User: The target is a GST C-terminal domain-containing protein from Paracoccaceae.

Target sequence: MDARINFVLTELEAPLWMAARHSFVLPEDRRHPEIKPWLKDDFRDAGQRFTRLLDGAQFLAGDTFTIADIVAGHTIGWSIVAKFDPSDELKAYLRNLSDRPAWQRARAD

Starting binder: MSEEERRFLRRYARRKADPFERAIRRYERALRSGPPPPKPIRKIIDYLRKLERMFKALIRLLKD

The predicted pose of the binder on its target:
Amino acid sequence: MDARINFVLTELEAPLWMAARHSFVLPEDRRHPEIKPWLKDDFRDAGQRFTRLLDGAQFLAGDTFTIADIVAGHTIGWSIVAKFDPSDELKAYLRNLSDRPAWQRARAD
Amino acid sequence: MSEEERRFLRRYARRKADPFERAIRRYERALRSGPPPPKPIRKIIDYLRKLERMFKALIRLLKD
Repeated sequence: MDARINFVLTELEAPLWMAARHSFVLPEDRRHPEIKPWLKDDFRDAGQRFTRLLDGAQFLAGDTFTIADIVAGHTIGWSIVAKFDPSDELKAYLRNLSDRPAWQRARAD
Repeated sequence: MSEEERRFLRRYARRKADPFERAIRRYERALRSGPPPPKPIRKIIDYLRKLERMFKALIRLLKD
């Protein structure tokens, strides 16, 4: 598995998924919604590492759009809907992906 | 990259969408069965539907 995809799924997505589990997915008697602030801190920290990994490039592989960008863009979009307040750098990265025709077609359904 | 990675990620997307769909159905049943719901339940359903649509879009991107 591509190391960039692994980073996104294990570091950036995992806080979002755990927050969803404890908010909506787990049975109510198994939920610990009080962990959500910690999950937001984890997401923020992972976002800073993601920004360093990106290093000002347009895509995670540099100037080439790959599947890693699809997963990352999806995850950052999820963070916006979940109100995790992603950084301006993450939002700018997603905005550049959102301008692509394939991205627009997938969302237009 | 590989077609194997695409298949893995499509399966991942379906596995995340299914719990959200089940949660939506639970909240929708609660709306039908009880007194007029508090405002947060309808907002929760709307939020979960956004997430479900996002995972469907992810699957479409991974097919192409």

Every structure and effect here is predicted, and none rests on a binding measurement.

What do K to Y at position 16 and L to M at position 61 do to the binder?

Model: They bring a large predicted loss. In the first helix, Y16 trades a salt bridge with target E13 for a hydrogen bond and extra packing. In the second, M61 keeps leucine's contacts with target I70, W103 and A106. Contacts near the binder's N-terminus also shift, so no single cause stands out.

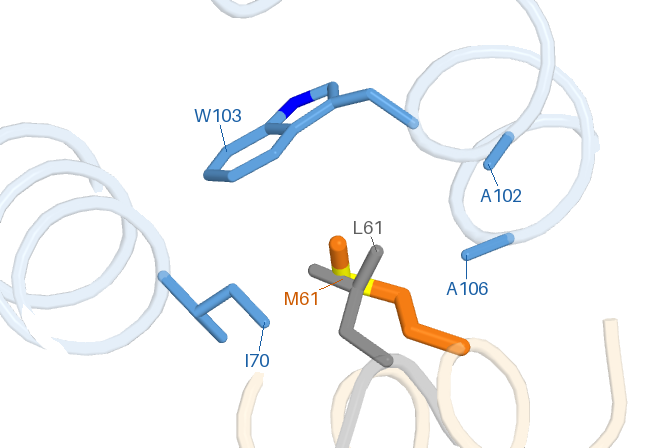
L to M at position 61 beside target I70, W103 and A106, with the old side chain gray, the new one orange and the target blue. Only one of the repeated predictions is pictured each time, with dashes for its possible hydrogen bonds; the text goes by what most predictions agree on, which may be fewer bonds.

User: What about Y to V at position 12 and F to Q at position 20?

Model: This mutant scores far below the reference, still the starting binder, and has no reliable pose. Binder Y12 had hydrogen-bonded to target E13, and F20 had rested on target W17, A20 and V25. Valine cannot make that bond, and polar glutamine probably suits the greasy patch poorly.

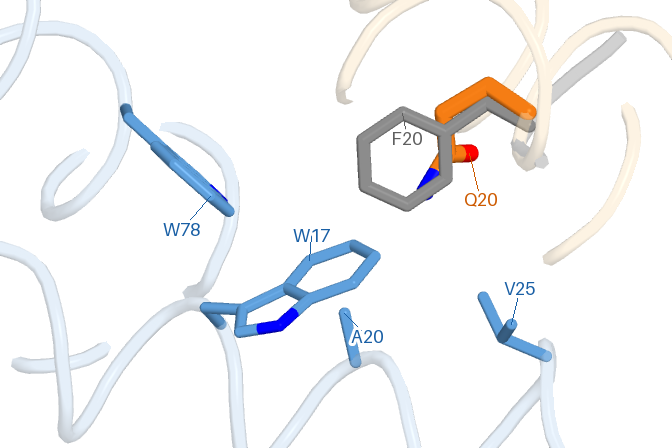
F to Q at position 20, overlaid on the reference pose, near target W17, A20 and V25.

User: And P to S at position 19, A to M at position 23 and F to I at position 55?

Model: The mutant is expected to be a much weaker binder, and its placement is uncertain. In the reference, binder P19 meets target W17 and V25, A23 grazes target F24, and F55 lies against target H74 and W78. Losing either ring could cost packing, or methionine could crowd the interface.

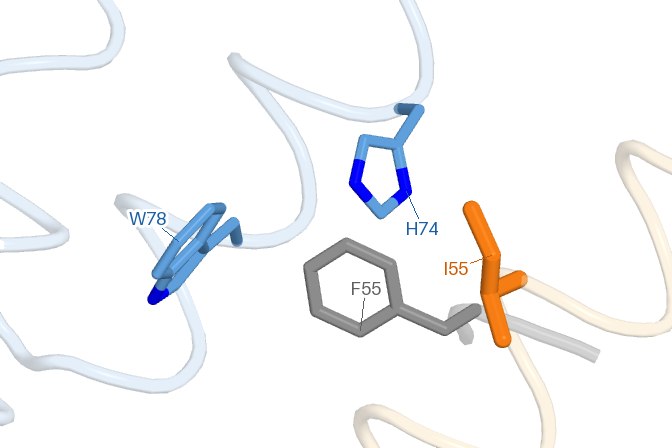
F to I at position 55 with target H74 and W78.

User: In the second helix, how do I to L at position 44, A to L at position 57 and L to I at position 62 fare?

Model: They are predicted to destabilize the complex greatly. Binder L57 gains packing on target A106 and R107, but L44 nearly loses target F24 and I62 lets go of target I70. Side-chain shape may matter here even at equal size.

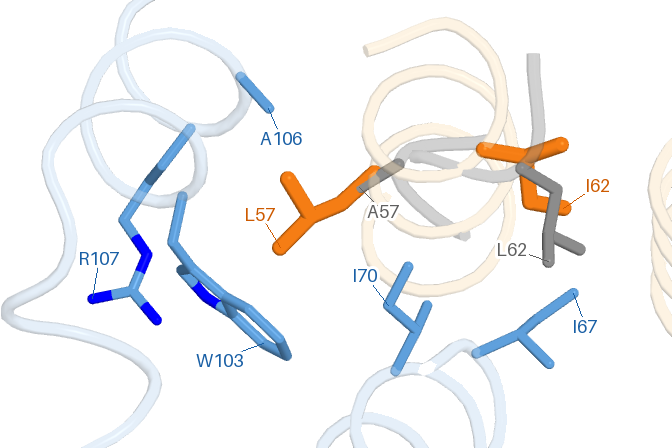
A to L at position 57 and L to I at position 62 near target I70, A106 and R107.

User: What follows from K to E at position 16 and Y to I at position 47?

Model: The result is far inferior by the score. Binder E16 hydrogen-bonds to target W17 but puts a negative charge beside target E13, replacing attraction with likely repulsion. Binder Y47 had covered target F24, V81 and A82, whereas isoleucine only brushes V81.

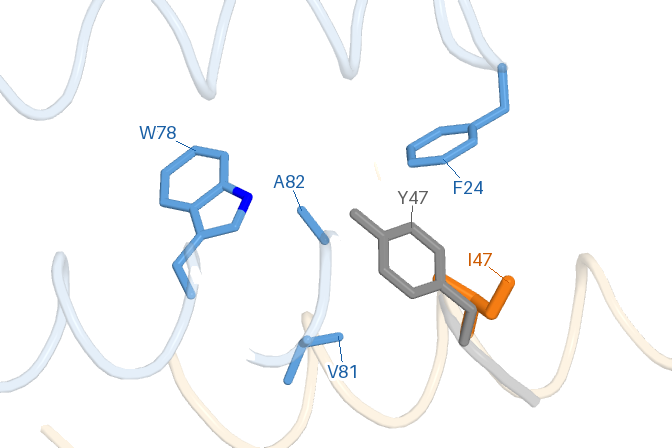
Y to I at position 47 among target F24, V81 and A82.

User: And Y to V at position 47 with M to Y at position 54?

Model: The predicted loss is large. Binder V47 also hardly reaches target V81, while Y54 keeps target G77 and V81 but loses methionine's contact with W78. A flexible chain may fit there better than a rigid ring.

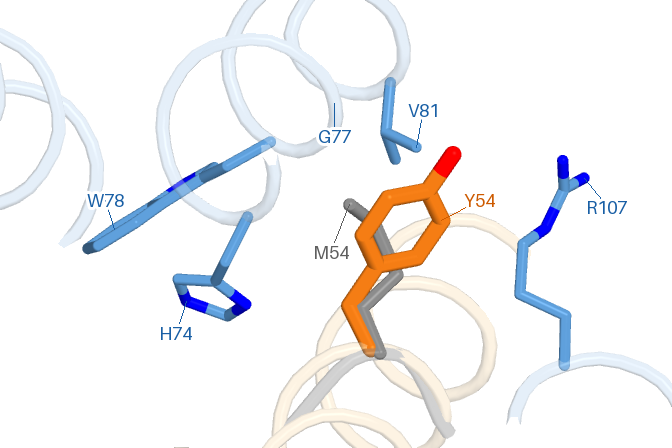
M to Y at position 54 beside target G77, W78 and V81.

User: How about Y to A at position 47, F to T at position 55 and A to E at position 57?

Model: This mutant scores far below the reference, with no trustworthy pose. It removes the binder's rings from target F24 and V81 and from H74 and W78, which plausibly strips away much of the packing. The new glutamate's role is unclear.

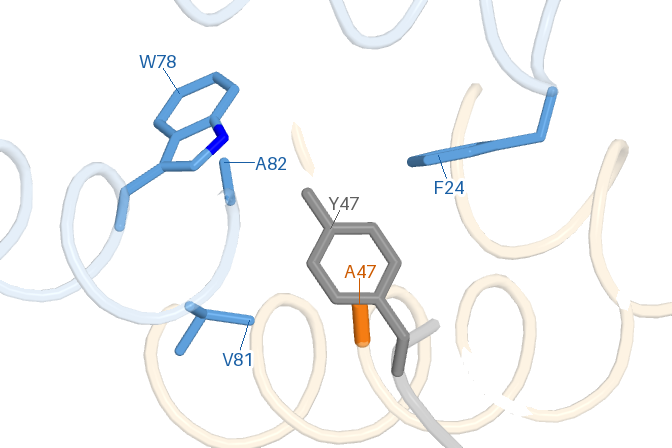
Y to A at position 47 near target F24, V81 and A82.

User: What happens with E to D at position 5, Y to R at position 12 and K to G at position 43?

Model: The mutant is expected to be a stronger binder and becomes the reference. Binder R12 replaces tyrosine's hydrogen bond to target E13 with a salt bridge and also bonds to the backbone of target L9. Binder D5 gives up a backbone bond to target D2, and position 43 has no lasting contact either way. Arginine is the likeliest contributor, though it is not tested alone.

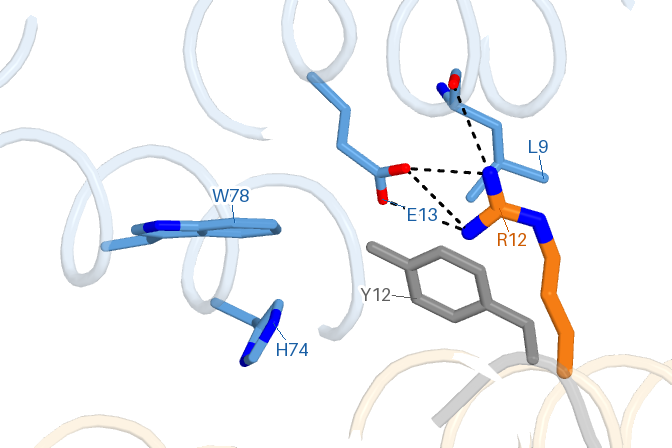
Y to R at position 12 with target L9 and E13.

User: Next, what of L to F at position 9, F to Q at position 20 and L to D at position 48?

Model: They are predicted to destabilize the complex severely, leaving its geometry uncertain. Binder L9 had touched target L9 and V71, F20 the patch around target W17, and L48 target F24. Burying glutamine and charged aspartate against such nonpolar surfaces is probably costly.

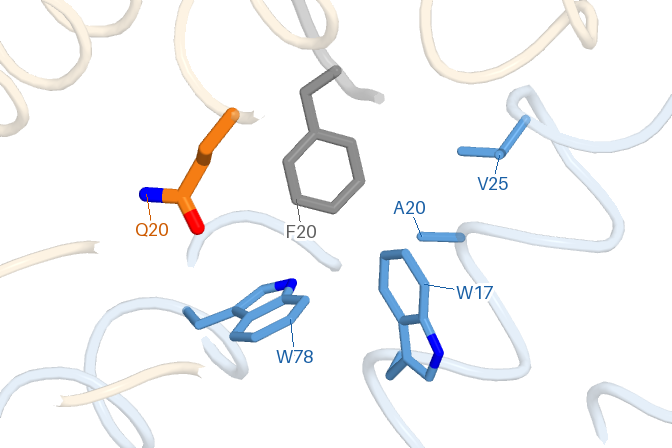
F to Q at position 20, superposed on the reference pose, beside target W17, V25 and W78.

User: And F to W at position 20 with R to L at position 26?

Model: That pair is far inferior by the score and yields no dependable pose. Tryptophan may be too bulky for binder F20's place among target W17, A20, V25 and W78. Leucine also cannot make binder R26's side-chain hydrogen bond to the backbone of target F24.

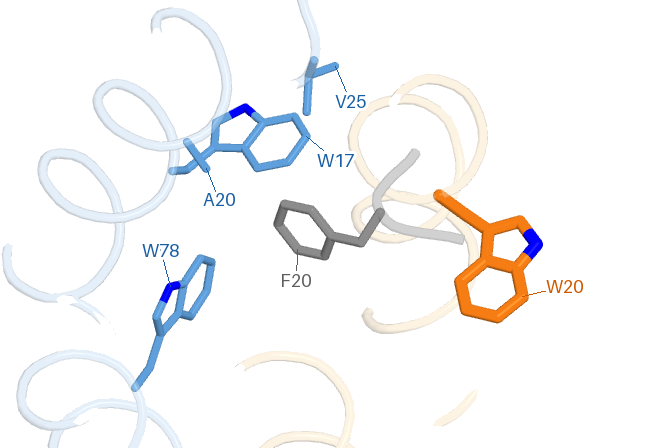
F to W at position 20, placed on the reference pose, among target W17, A20, V25 and W78.

User: What do R to M at position 26, Y to F at position 27 and L to F at position 61 do?

Model: They give a large predicted loss. Binder M26 loses the bond to target F24, despite removing a positive charge near target R31, and F27 loses tyrosine's faint contacts. Binder F61 no longer meets target W103, and its neighbors lose packing on target A106 and I70, suggesting the ring fits poorly.

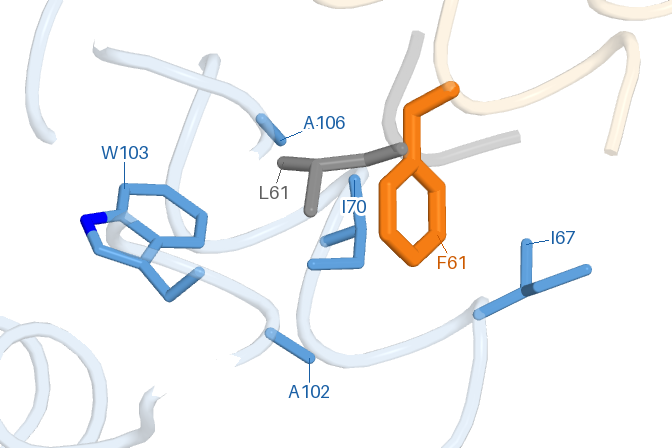
L to F at position 61 near target I70, W103 and A106.

User: How about L to I at position 9 and F to L at position 20?

Model: This mutant scores below the reference. Binder I9 still touches target L9 and V71, but L20 keeps only target W17, losing A20, V25 and W78. That reduced coverage is the likelier cause.

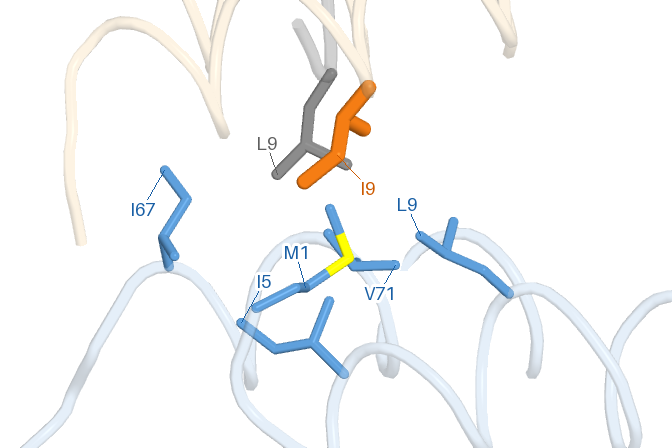
L to I at position 9 beside target I5, L9 and V71.

User: And Y to F at position 47 with A to V at position 57?

Model: They are predicted to stabilize the complex, making this mutant the new reference. Binder F47 keeps target F24, V81 and A82, so the hydroxyl seems unnecessary. Binder V57 touches target A106 and R107, as alanine does in the preceding reference. With the partners unchanged, a snugger nonpolar fit is only a guess.

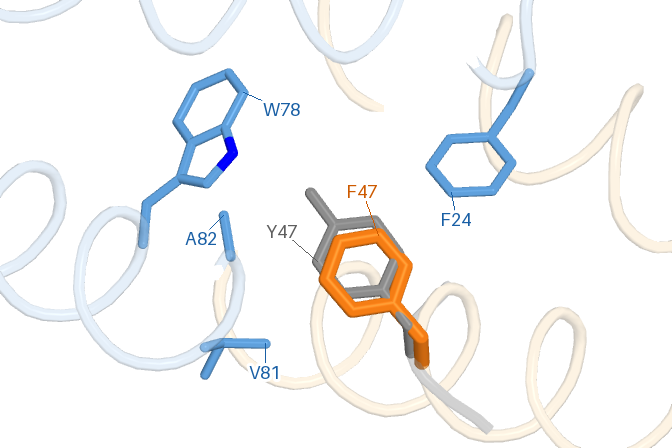
Y to F at position 47 against target F24, V81 and A82.

User: What about K to I at position 16, P to K at position 36 and K to T at position 50?

Model: The mutant scores about level with the reference, which stays. Binder I16 loses the salt bridge to target E13 but keeps W17, T50 still meets target V81, and loop position 36 remains clear of the target. Lysine's salt bridge thus looks dispensable, perhaps because binder R12 also pairs with E13.

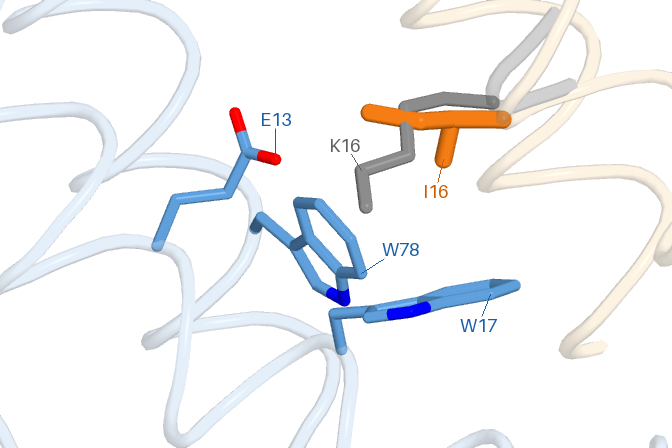
K to I at position 16 with target E13 and W17.

User: And R to V at position 12 with L to H at position 58?

Model: That is expected to be a much weaker binder. Binder V12 loses all of arginine's contacts with target L9 and E13. Binder H58 retains target I70, V71 and H74, though a polar ring may suit that largely nonpolar spot less well than leucine.

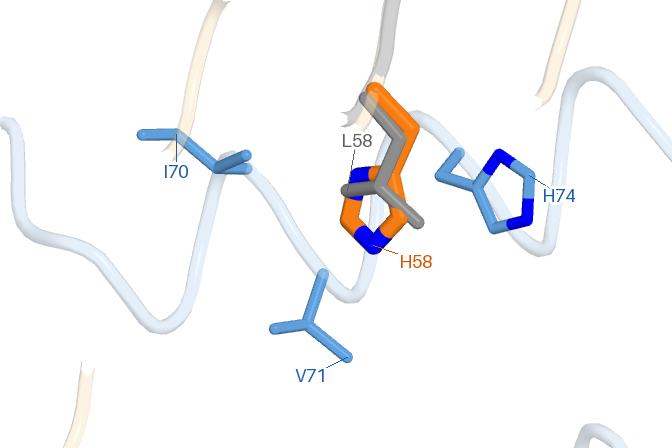
L to H at position 58 beside target I70, V71 and H74.

User: What comes of R to E at position 26, R to S at position 60 and L to F at position 61?

Model: The predicted loss is large, and the pose is unresolved. Binder R26 and R60 had bonded to the backbones of target F24 and A106, which glutamate and short serine probably cannot reproduce. Phenylalanine may again fit poorly near target W103.

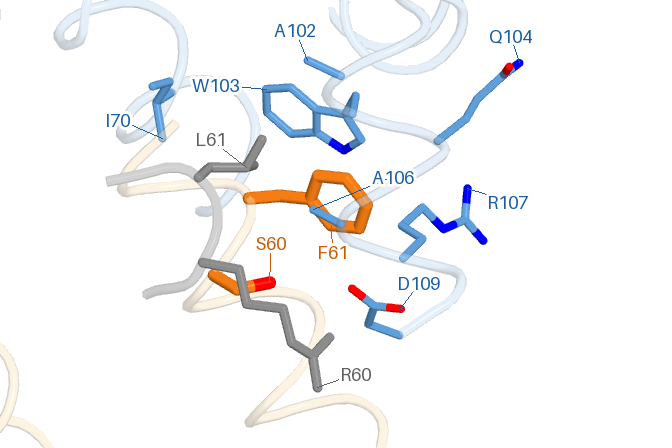
R to S at position 60 and L to F at position 61, overlaid on the reference pose, near target W103, A106 and D109.

User: Which design is best overall, and what does this target want?

Model: The best carries D5, R12, G43, F47 and V57, and scores far above the start, with a confidently predicted interface.

Final binder: MSEEDRRFLRRRARRKADPFERAIRRYERALRSGPPPPKPIRGIIDFLRKLERMFKVLIRLLKD

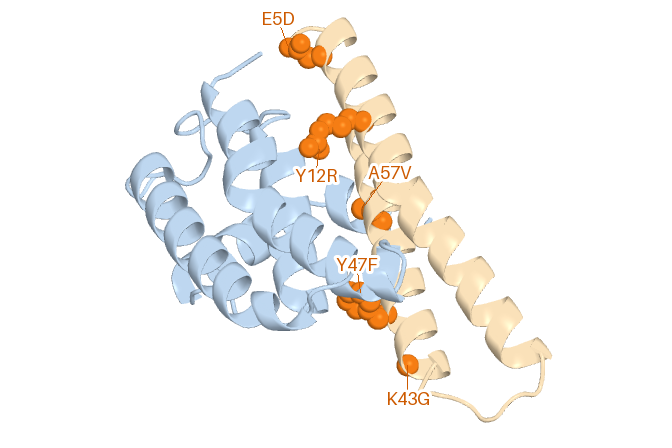
The final complex, with the target pale blue, the binder pale orange and the changed side chains as orange spheres.

Since mutations always come in groups, individual preferences are inferred. In the binder's first helix, the predictions favor arginine at 12 for target E13, phenylalanine at 20 for the patch around target W17, and arginine at 26 for the backbone of target F24. Position 16 tolerates isoleucine.

In the second helix, they favor a nonpolar face: phenylalanine at 47 over target F24 and V81, M54 and F55 against target W78, compact valine at 57 by target A106, and leucines at 58, 61 and 62 around target I70. Binder R60 adds a bond to the backbone of target A106.

They disfavor shrinking the binder's rings at 20, 47 or 55, bulkier rings at 20 or 61, valine at 12, polar groups on the nonpolar face and a negative charge beside target E13.